# Tuning a nanobody against a DUF739 family protein

The nanobody in this study covers a largely hydrophobic surface, made of helices and neighboring loops, on a DUF739 family protein from Catenibacterium sp. All structures and binding effects described here are computed predictions rather than measurements.

Target sequence: MNEEISFDYSSLRGKIIEQFGTIKNFSEKWGHSYNTVSRKLNNKVSFSLQDIKETSKLLNIEPDEVPKYFFNLKVYKNKL

Starting nanobody: EVQLVESGGGLVQAGGSLRLSCVASGILFDDDLHAWYRQPPGNERDWVATILSNLYYYADSVKGRFTVSRDNAKNTLYLQMNSLEPEDTATYYCWDQQARIWGQGTLVTVSS

The two are predicted to dock like this:
């Protein structure tokens, strides 16, 4: 079953804006280009294990919060 | 070709246990992110459990009842499901983050 399924990074985007103001500022602190970070947030490239560890430290995400930011799927309301 | 194949589903009475397996071919399970999701009949696919290196994460609805584990020698991801309830009825899917692929799913039906 090859239905397109994407992760919901809306909470992660909100956390980034709250703490860094822009995605660009966050990307600079993380050490990646804006394009690379944008592609991850848009489901074009996966967050790796290392990505999740590094971004969690930068954003002060506690271990019990990790699922909220990284593991939830988007709801496809208009694709039924 | 890269493939994930789930097995171990079936019909079980409430309070029972099942152990699901997900065998990978074409890739090796490693320290990257591997997960179980489930899709109840007529509903959205929801997150169940993730193993991320030596870290283990569980949805609140399954905490204390389900355990995810990995056996790298067998290239297999497991989901041990205890104290099953009718609400656990779903097709269970294995997910690999690096390859960005799903398995075909294994159906778990929990009867009262």
């Amino acid at each position: 079953m090859n239905e397109e399924i994407s992760f919901d990074y809306s909470s992660l985007r909100g956390k980034i804006i709250e703490q860094f103001g822009t995605i660009k500022n966050f990307s600079e602190k993380w050490g990646h280009s804006y394009n690379t970070v944008s592609r991850k947030l848009n489901n074009k490239v996966s967050f790796s294990l290392q990505d999740i560890k590094e971004t969690s430290k930068l954003l002060n995400i506690e271990p019990d919060e990790v699922p909220k930011y990284f593991f939830n799927l988007k709801v496809y309301k208009n694709k039924l | 070709e890269v493939q994930l194949v789930e097995s171990g589903g079936g019909l079980v009475q409430a309070g029972g246990s099942l152990r699901l397996s997900c065998v990978a071919s074409g890739i090796l399970f490693d320290d990257d992110l591997h997960a179980w999701y489930r899709q109840p009949p007529g509903n959205e696919r929801d997150w169940v459990a993730t193993i991320l290196s030596n870290l283990y994460y569980y949805a609140d609805s399954v905490k204390g009842r389900f355990t995810v584990s990995r056996d790298n020698a067998k290239n297999t991801l497991y989901l041990q499901m205890n104290s099953l309830e009718p609400e656990d009825t779903a097709t269970y899917y294995c997910w690999d983050q690096q390859a960005r692929i799903w398995g075909q799913g294994t159906l778990v039906t929990v009867s009262s």

Residues are numbered sequentially along each chain, not by an antibody scheme. The nanobody's CDR1 and CDR2 loops face the target's helical residues Leu49, Ile52, Val66, Pro67 and Phe71. CDR3 reaches target Phe7 and the stretch around Ser46, while framework residues add contacts with target Ile5, Pro67, Phe71 and Leu73.

Every mutation is in the nanobody. Each mutant is built from and compared with the reference, the best design so far, which at first is the starting nanobody.

## 1. Positions 32, 52 and 100

Together, Asp32→Thr, Leu52→Pro and Arg100→Gly are predicted to diminish binding sharply, and no reliable complex emerges. In the reference, Leu52 lies against target Leu49 and Ile52, and Arg100 hydrogen-bonds to target Ser46 and the Asn43 backbone. Proline constrains CDR2 and glycine removes a side chain, so either could disturb these contacts.

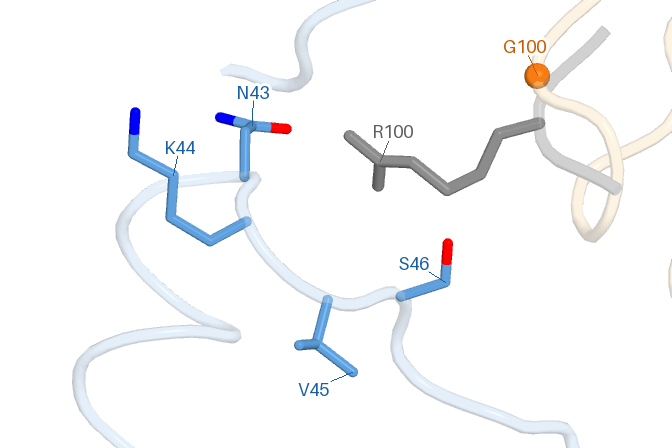
Arg100→Gly near target Asn43, Lys44 and Ser46, with the old side chain in gray, the new residue in orange and the target's residues in blue. The close-ups each come from a single predicted structure, whose polar contacts are dashed; the text follows the consensus of the predictions, so the two can differ.

## 2. Positions 32 and 50

Asp32→Tyr with Thr50→Phe is expected to reduce affinity greatly. Asp32 only grazes target Leu49, whereas Thr50 rests on target Phe71. An aromatic ring may be too large for position 50, although the mutant's placement is too uncertain to show a clash.

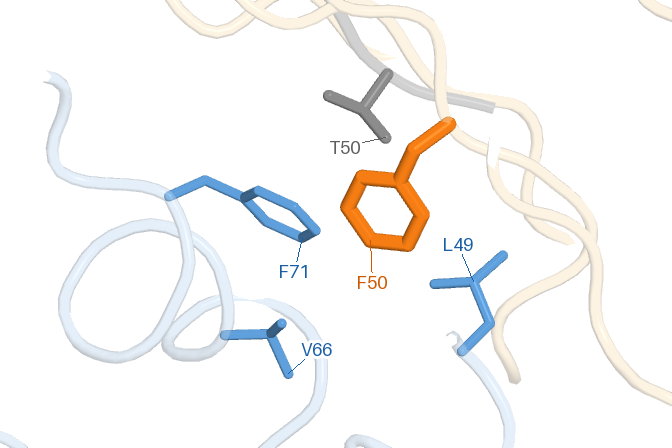
Thr50→Phe beside target Leu49, Val66 and Phe71.

## 3. Positions 31 and 52

The pair Asp31→Gly and Leu52→Arg is predicted to diminish binding severely, leaving no dependable model. Asp31 has only marginal contact with target Leu49. Arginine is the likelier cause, since it brings a charge to a position that faces the hydrocarbon side chains of target Leu49 and Ile52.

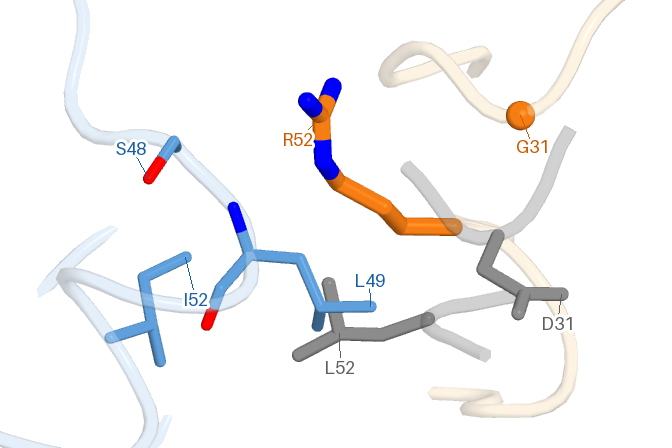
Leu52→Arg and Asp31→Gly near target Ser48, Leu49 and Ile52.

## 4. Positions 32 and 57

Combining Asp32→Glu with Tyr57→Gln is expected to reduce affinity substantially. The Tyr57 ring in CDR2 covers target Val66, Pro67 and Phe71. Polar glutamine is plausibly a poor partner for this patch, though the mutant cannot be positioned well enough to check.

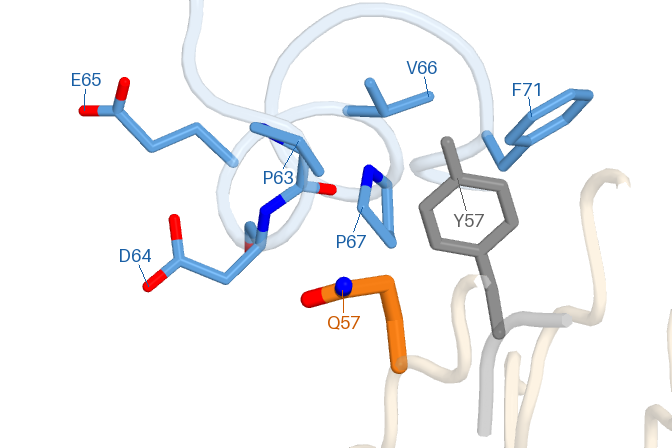
Tyr57→Gln next to target Val66, Pro67 and Phe71.

## 5. Positions 32, 97 and 100

Asp32→Glu, Gln97→Tyr and Arg100→Phe leave predicted affinity about the same, and the reference is kept. Tyr97 retains the backbone hydrogen bond to target Ser46 and trades glutamine's bond to the target Phe47 backbone for contact with Phe7 and Phe71. Phe100 replaces arginine's hydrogen bonds with packing against target Asn43, Val45 and Ser46. Nonpolar gains appear to offset polar losses.

Glu32 remains peripheral, and its presence here points to Gln57 as the main problem in mutant 4.

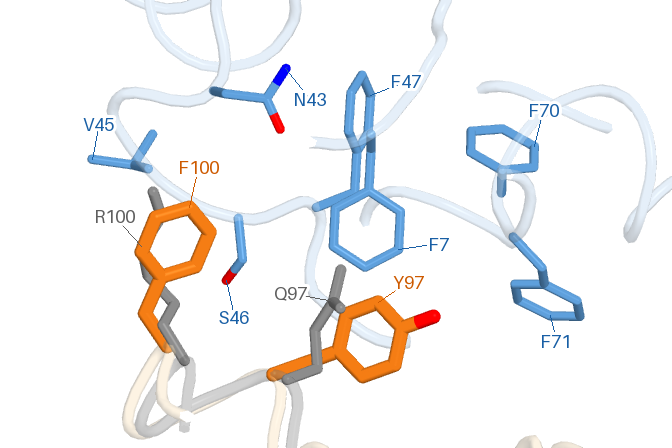
Gln97→Tyr and Arg100→Phe with target Phe7, Asn43, Val45, Ser46 and Phe71.

## 6. Positions 31, 32 and 33

A large drop in affinity is expected from Asp31→Lys, Asp32→Arg and Leu33→Tyr, which yield no credible complex. Two negative charges in CDR1 become positive, and the leucine touching target Phe71 gives way to a bulkier, more polar residue. The effects of charge and size cannot be separated.

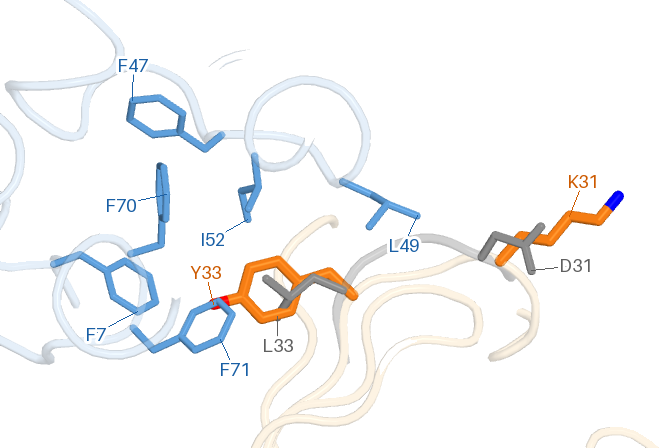
Leu33→Tyr and Asp31→Lys near target Leu49, Ile52 and Phe71.

## 7. Positions 31, 32 and 100

The mutant carrying Asp31→Leu, Asp32→Glu and Arg100→Asp is predicted to diminish binding markedly, and its orientation is unresolved. Glu32 is tolerated in mutant 5, so suspicion falls on the other two mutations. Short, negative aspartate probably replaces neither arginine's hydrogen bonds near target Asn43 and Ser46 nor phenylalanine's packing there.

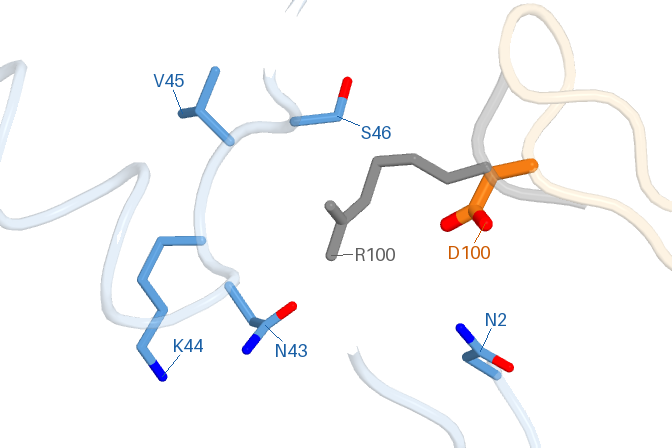
Arg100→Asp opposite target Asn43, Lys44, Val45 and Ser46.

## 8. Positions 32, 33 and 53

Asp32→Ala, Leu33→Glu and Ser53→Gly are expected to reduce affinity steeply. Glutamate would place a charge against target Phe71, and glycine removes the small side chain touching target Leu49. Both costs are plausible, but there is no trustworthy structure to confirm either.

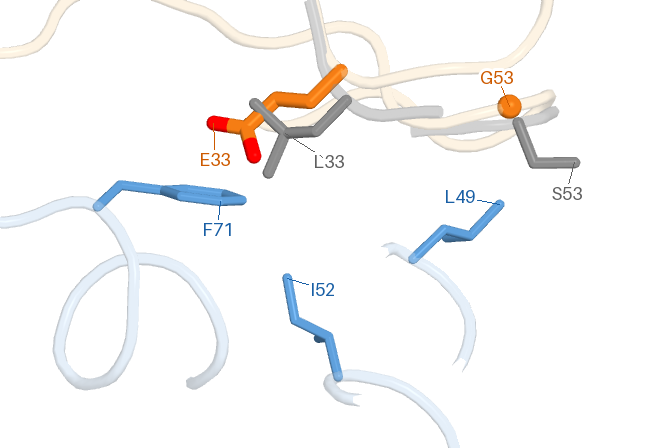
Leu33→Glu and Ser53→Gly with target Leu49, Ile52 and Phe71.

## 9. Positions 31 and 100

Asp31→Glu with Arg100→Met is expected to enhance affinity. Glu31, like the aspartate, only brushes target Leu49. Met100 gives up arginine's hydrogen bonds and lies along target Val45 and Ser46, while framework Tyr37 gains contact with target Phe7. The added nonpolar contact may explain the gain, though neither mutation is tested alone. This mutant becomes the reference.

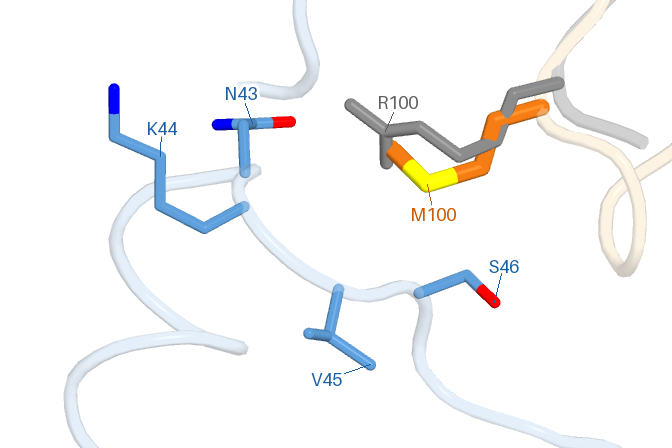
Arg100→Met alongside target Val45 and Ser46.

## 10. Positions 50, 53 and 95

Thr50→Val, Ser53→Val and Trp95→Thr are predicted to diminish binding strongly. Val50 adds target Pro67 to its Phe71 contact, and Val53 stays on target Leu49. Thr95, however, touches target Ile5 instead of Phe7. The nanobody shifts, and framework Tyr37, Arg45 and Trp47 lose contact with target Phe7, Ile5 and Phe71, respectively. Despite some new contacts elsewhere, removing the large tryptophan ring seems to undermine the fit.

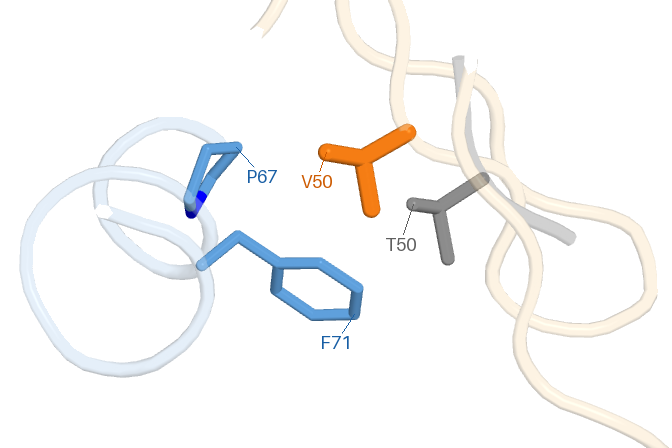
Thr50→Val facing target Pro67 and Phe71.

## 11. Positions 33 and 97

Leu33→Gly paired with Gln97→His is expected to reduce affinity drastically, with no convincing arrangement of the two proteins. Glycine would leave a gap at target Phe71, and histidine may not reproduce glutamine's contacts with target Ser46 and Phe47. Since a ring at position 97 is accommodated in mutant 5, the missing leucine is the stronger suspect.

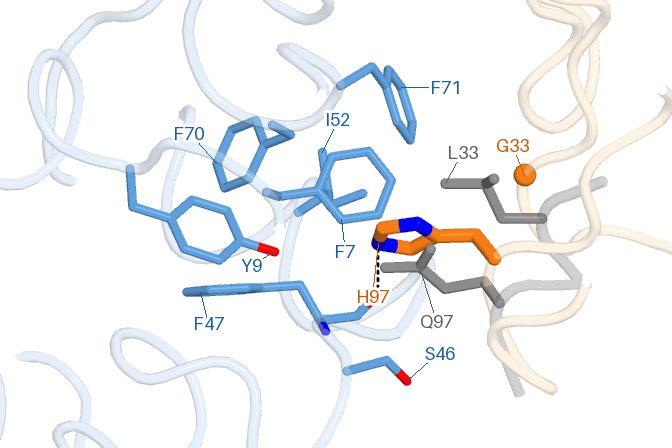
Gln97→His and Leu33→Gly near target Ser46, Phe47 and Phe71.

## 12. Positions 57, 97 and 100

Tyr57→Phe, Gln97→Pro and Met100→Arg are predicted to boost binding. The nanobody moves, and Phe57 meets target Pro63 and Pro67, leaving Val66 and Phe71. Pro97 keeps the backbone hydrogen bond to target Ser46 and may stiffen CDR3. The restored Arg100 bonds to the backbone of target Asn43 and Lys44, and pairs its own backbone with that of target Ile5.

In CDR1, Glu31 now hydrogen-bonds to the target Leu49 backbone, and Leu33 gains target Ser48 and Leu49. Tyr37 and Arg45 lose target Phe7 and Ile5. The benefit probably reflects the new arrangement as a whole, and all three mutations pass into the reference.

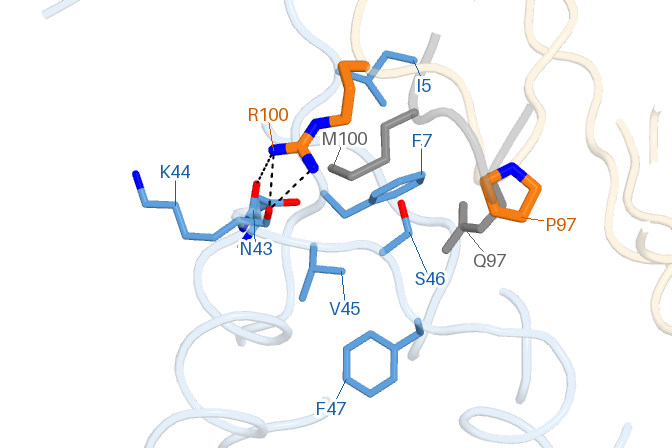
Met100→Arg and Gln97→Pro with target Ile5, Asn43, Lys44 and Ser46.

## 13. Positions 31 and 57

Glu31→Trp and Phe57→Tyr together are expected to reduce affinity considerably, and the modelled complex becomes unreliable. Tryptophan cannot mimic the way glutamate accepts a hydrogen bond from the target Leu49 backbone. Tyrosine serves at position 57 in earlier references, which suggests that Trp31 is the larger burden, although the hydroxyl may suit the shifted interface less well.

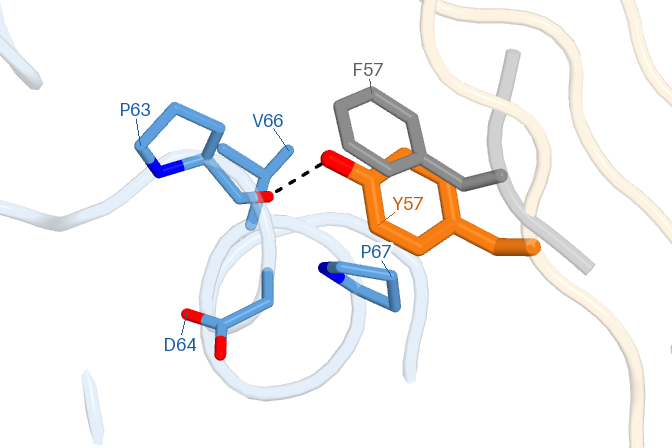
Phe57→Tyr beside target Pro63, Val66 and Pro67.

## 14. Positions 52, 100 and 101

With Leu52→Asp, Arg100→Val and Ile101→Leu, predicted binding is greatly diminished and no firm placement is found. Aspartate, like arginine in mutant 3, would put a charge against target Leu49 and Ile52. Valine lacks arginine's reach toward target Asn43 and Lys44. Exchanging Ile101, which touches target Asn2 and Glu3, for leucine is chemically the mildest of the three.

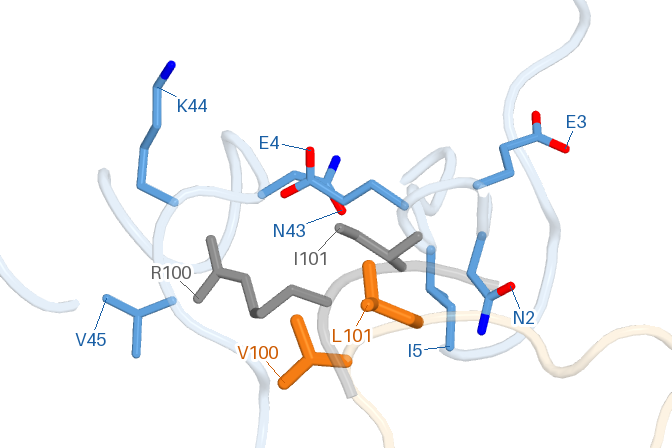
Arg100→Val and Ile101→Leu near target Asn2, Glu3, Asn43 and Lys44.

## 15. Positions 50 and 57

Thr50→Ile with Phe57→Ile is predicted to boost binding. Ile50 spans target Pro67 and Phe71, whereas threonine reaches only Phe71. Ile57 holds target Pro67 and relinquishes Pro63, which nanobody Leu55 picks up. Ala35 gains target Phe71 and Leu52 gains target Val66, while Ile101 loses target Asn2. The two branched, nonpolar side chains appear to let CDR2 settle more closely onto the helical patch. Both are carried into the reference.

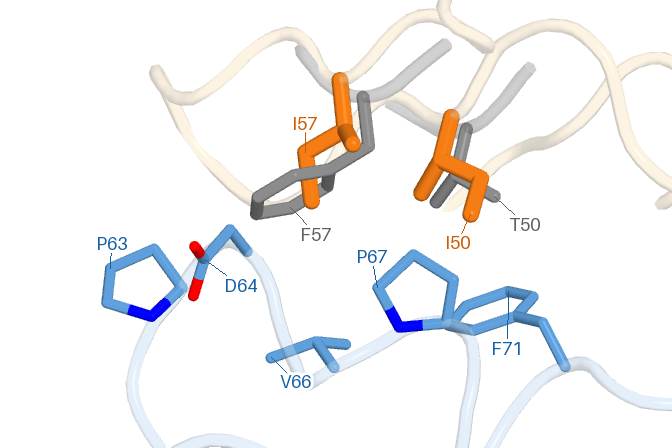
Phe57→Ile and Thr50→Ile against target Pro63, Val66, Pro67 and Phe71.

## 16. Positions 35, 50 and 101

Ala35→Leu, Ile50→Tyr and Ile101→Asn are expected to reduce affinity by a wide margin. Leu35 still touches target Phe71, but Tyr50 leaves it, lying on target Val66 and Pro67 and bonding to the Pro63 backbone. Asn101 keeps target Glu3, loses Glu4 and bonds to the Asn2 backbone.

Meanwhile, Glu31, Leu33 and Leu52 lose packing with target Leu49, Ser48 and Ile52, respectively. Extra bulk at positions 35 and 50 may pry the surfaces apart, at a cost that the new hydrogen bonds do not repay.

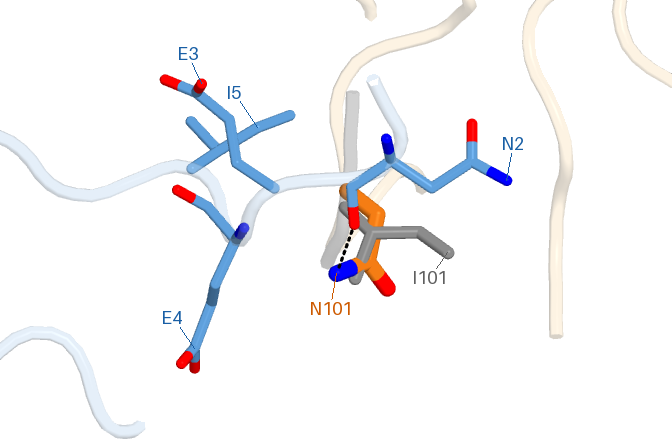
Ile101→Asn next to target Asn2, Glu3 and Glu4.

## 17. Positions 53 and 100

Ser53→Asp and Arg100→His are predicted to have little net effect on binding, so neither is retained. Asp53 stays against target Leu49 and adds a salt bridge to target Lys53, but framework Trp102 loses a backbone hydrogen bond to target Asn2. In this reference, Arg100 holds the target through a backbone bond to Ile5, which histidine makes equally well.

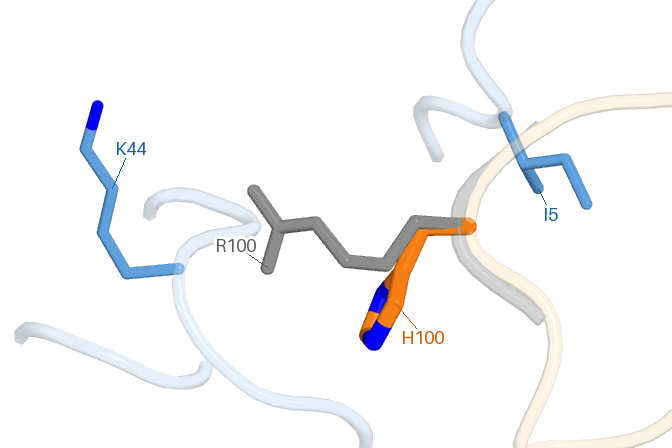
Arg100→His near target Ile5 and Lys44.

## 18. Positions 50 and 99

Ile50→Met with Ala99→Phe is predicted to diminish binding heavily. Met50 touches the same target Pro67 and Phe71, and Phe99, like alanine, only skims target Ile5, so local contacts do not explain the result. A few contacts form elsewhere, but Glu31 loses its hydrogen bond and packing with target Leu49, and Leu33 leaves target Ser48. Displacement of CDR1 is a possible cause.

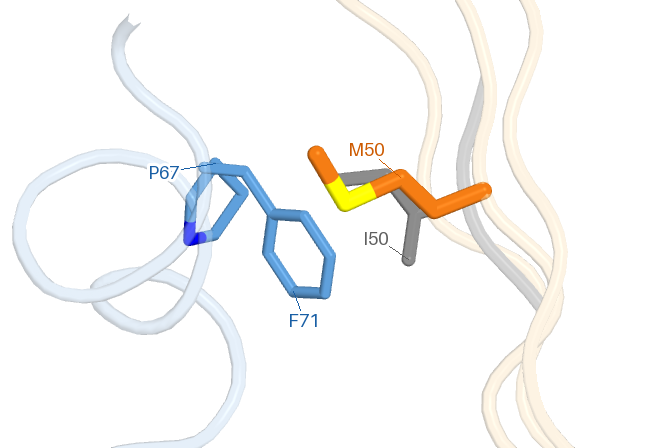
Ile50→Met facing target Pro67 and Phe71.

## 19. Positions 52, 53 and 101

Expected affinity is essentially unchanged by Leu52→Phe, Ser53→Thr and Ile101→Phe, and the reference stands. Phe52 preserves leucine's contacts with target Leu49, Ile52 and Val66, and both it and Thr53 reach target Lys53. Phe101 adds target Asn2, while Leu33 loses target Ser48. Position 52 thus seems to accept a larger hydrophobic residue, but broader contact brings no predicted advantage.

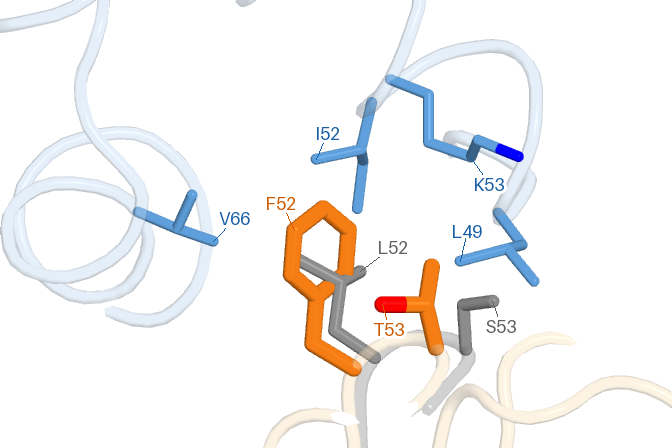
Leu52→Phe and Ser53→Thr with target Leu49, Ile52, Lys53 and Val66.

## The final design and what the target favors

The best design overall is mutant 15, which has a confidently modelled interface and is expected to enhance affinity greatly over the starting nanobody. It carries Asp31→Glu, Thr50→Ile, Tyr57→Ile and Gln97→Pro, with arginine restored at position 100.

Final nanobody: EVQLVESGGGLVQAGGSLRLSCVASGILFDEDLHAWYRQPPGNERDWVAIILSNLYIYADSVKGRFTVSRDNAKNTLYLQMNSLEPEDTATYYCWDPQARIWGQGTLVTVSS

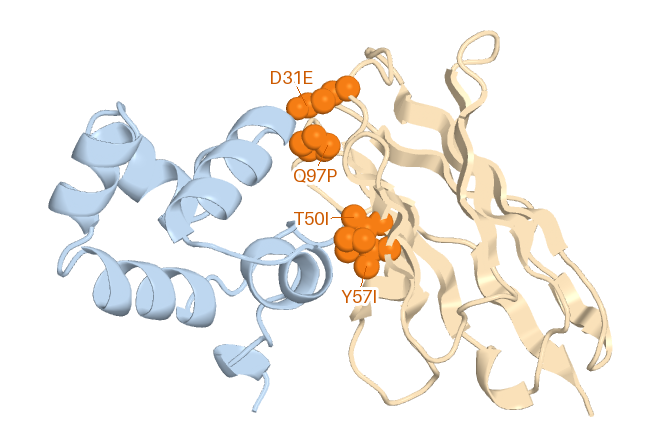
The whole final complex, with the target in pale blue, the nanobody in pale orange and side chains that differ from the start as orange spheres.

The predictions favor a close, nonpolar fit over target Leu49, Ile52, Val66, Pro67 and Phe71. The nanobody supplies it with leucine at 33, a small alanine at 35, isoleucine at 50 and 57, and leucine or phenylalanine at 52. Its Trp95 covers target Ile5, Phe7 and Phe71, supported by framework Tyr37, Trp47 and Trp102.

Around this patch, the favored hydrogen bonds mostly involve backbone. Nanobody Glu31 reaches the main chain of target Leu49, while the backbones of Pro97, Arg100 and Trp102 engage target Ser46, Ile5, Asn2 and Glu3. Positions 53, 100 and 101 allow some variety of side chain.

Because the mutations come in groups, the warnings are inferences. The predictions argue against charge at nanobody positions 33 and 52, aromatic rings at 50, glutamine at 57, very short side chains at 100, and removal of Leu33 or Trp95. They favor preserving the hydrophobic fit and the CDR1 contact with target Leu49 over adding bulk or an isolated polar bond.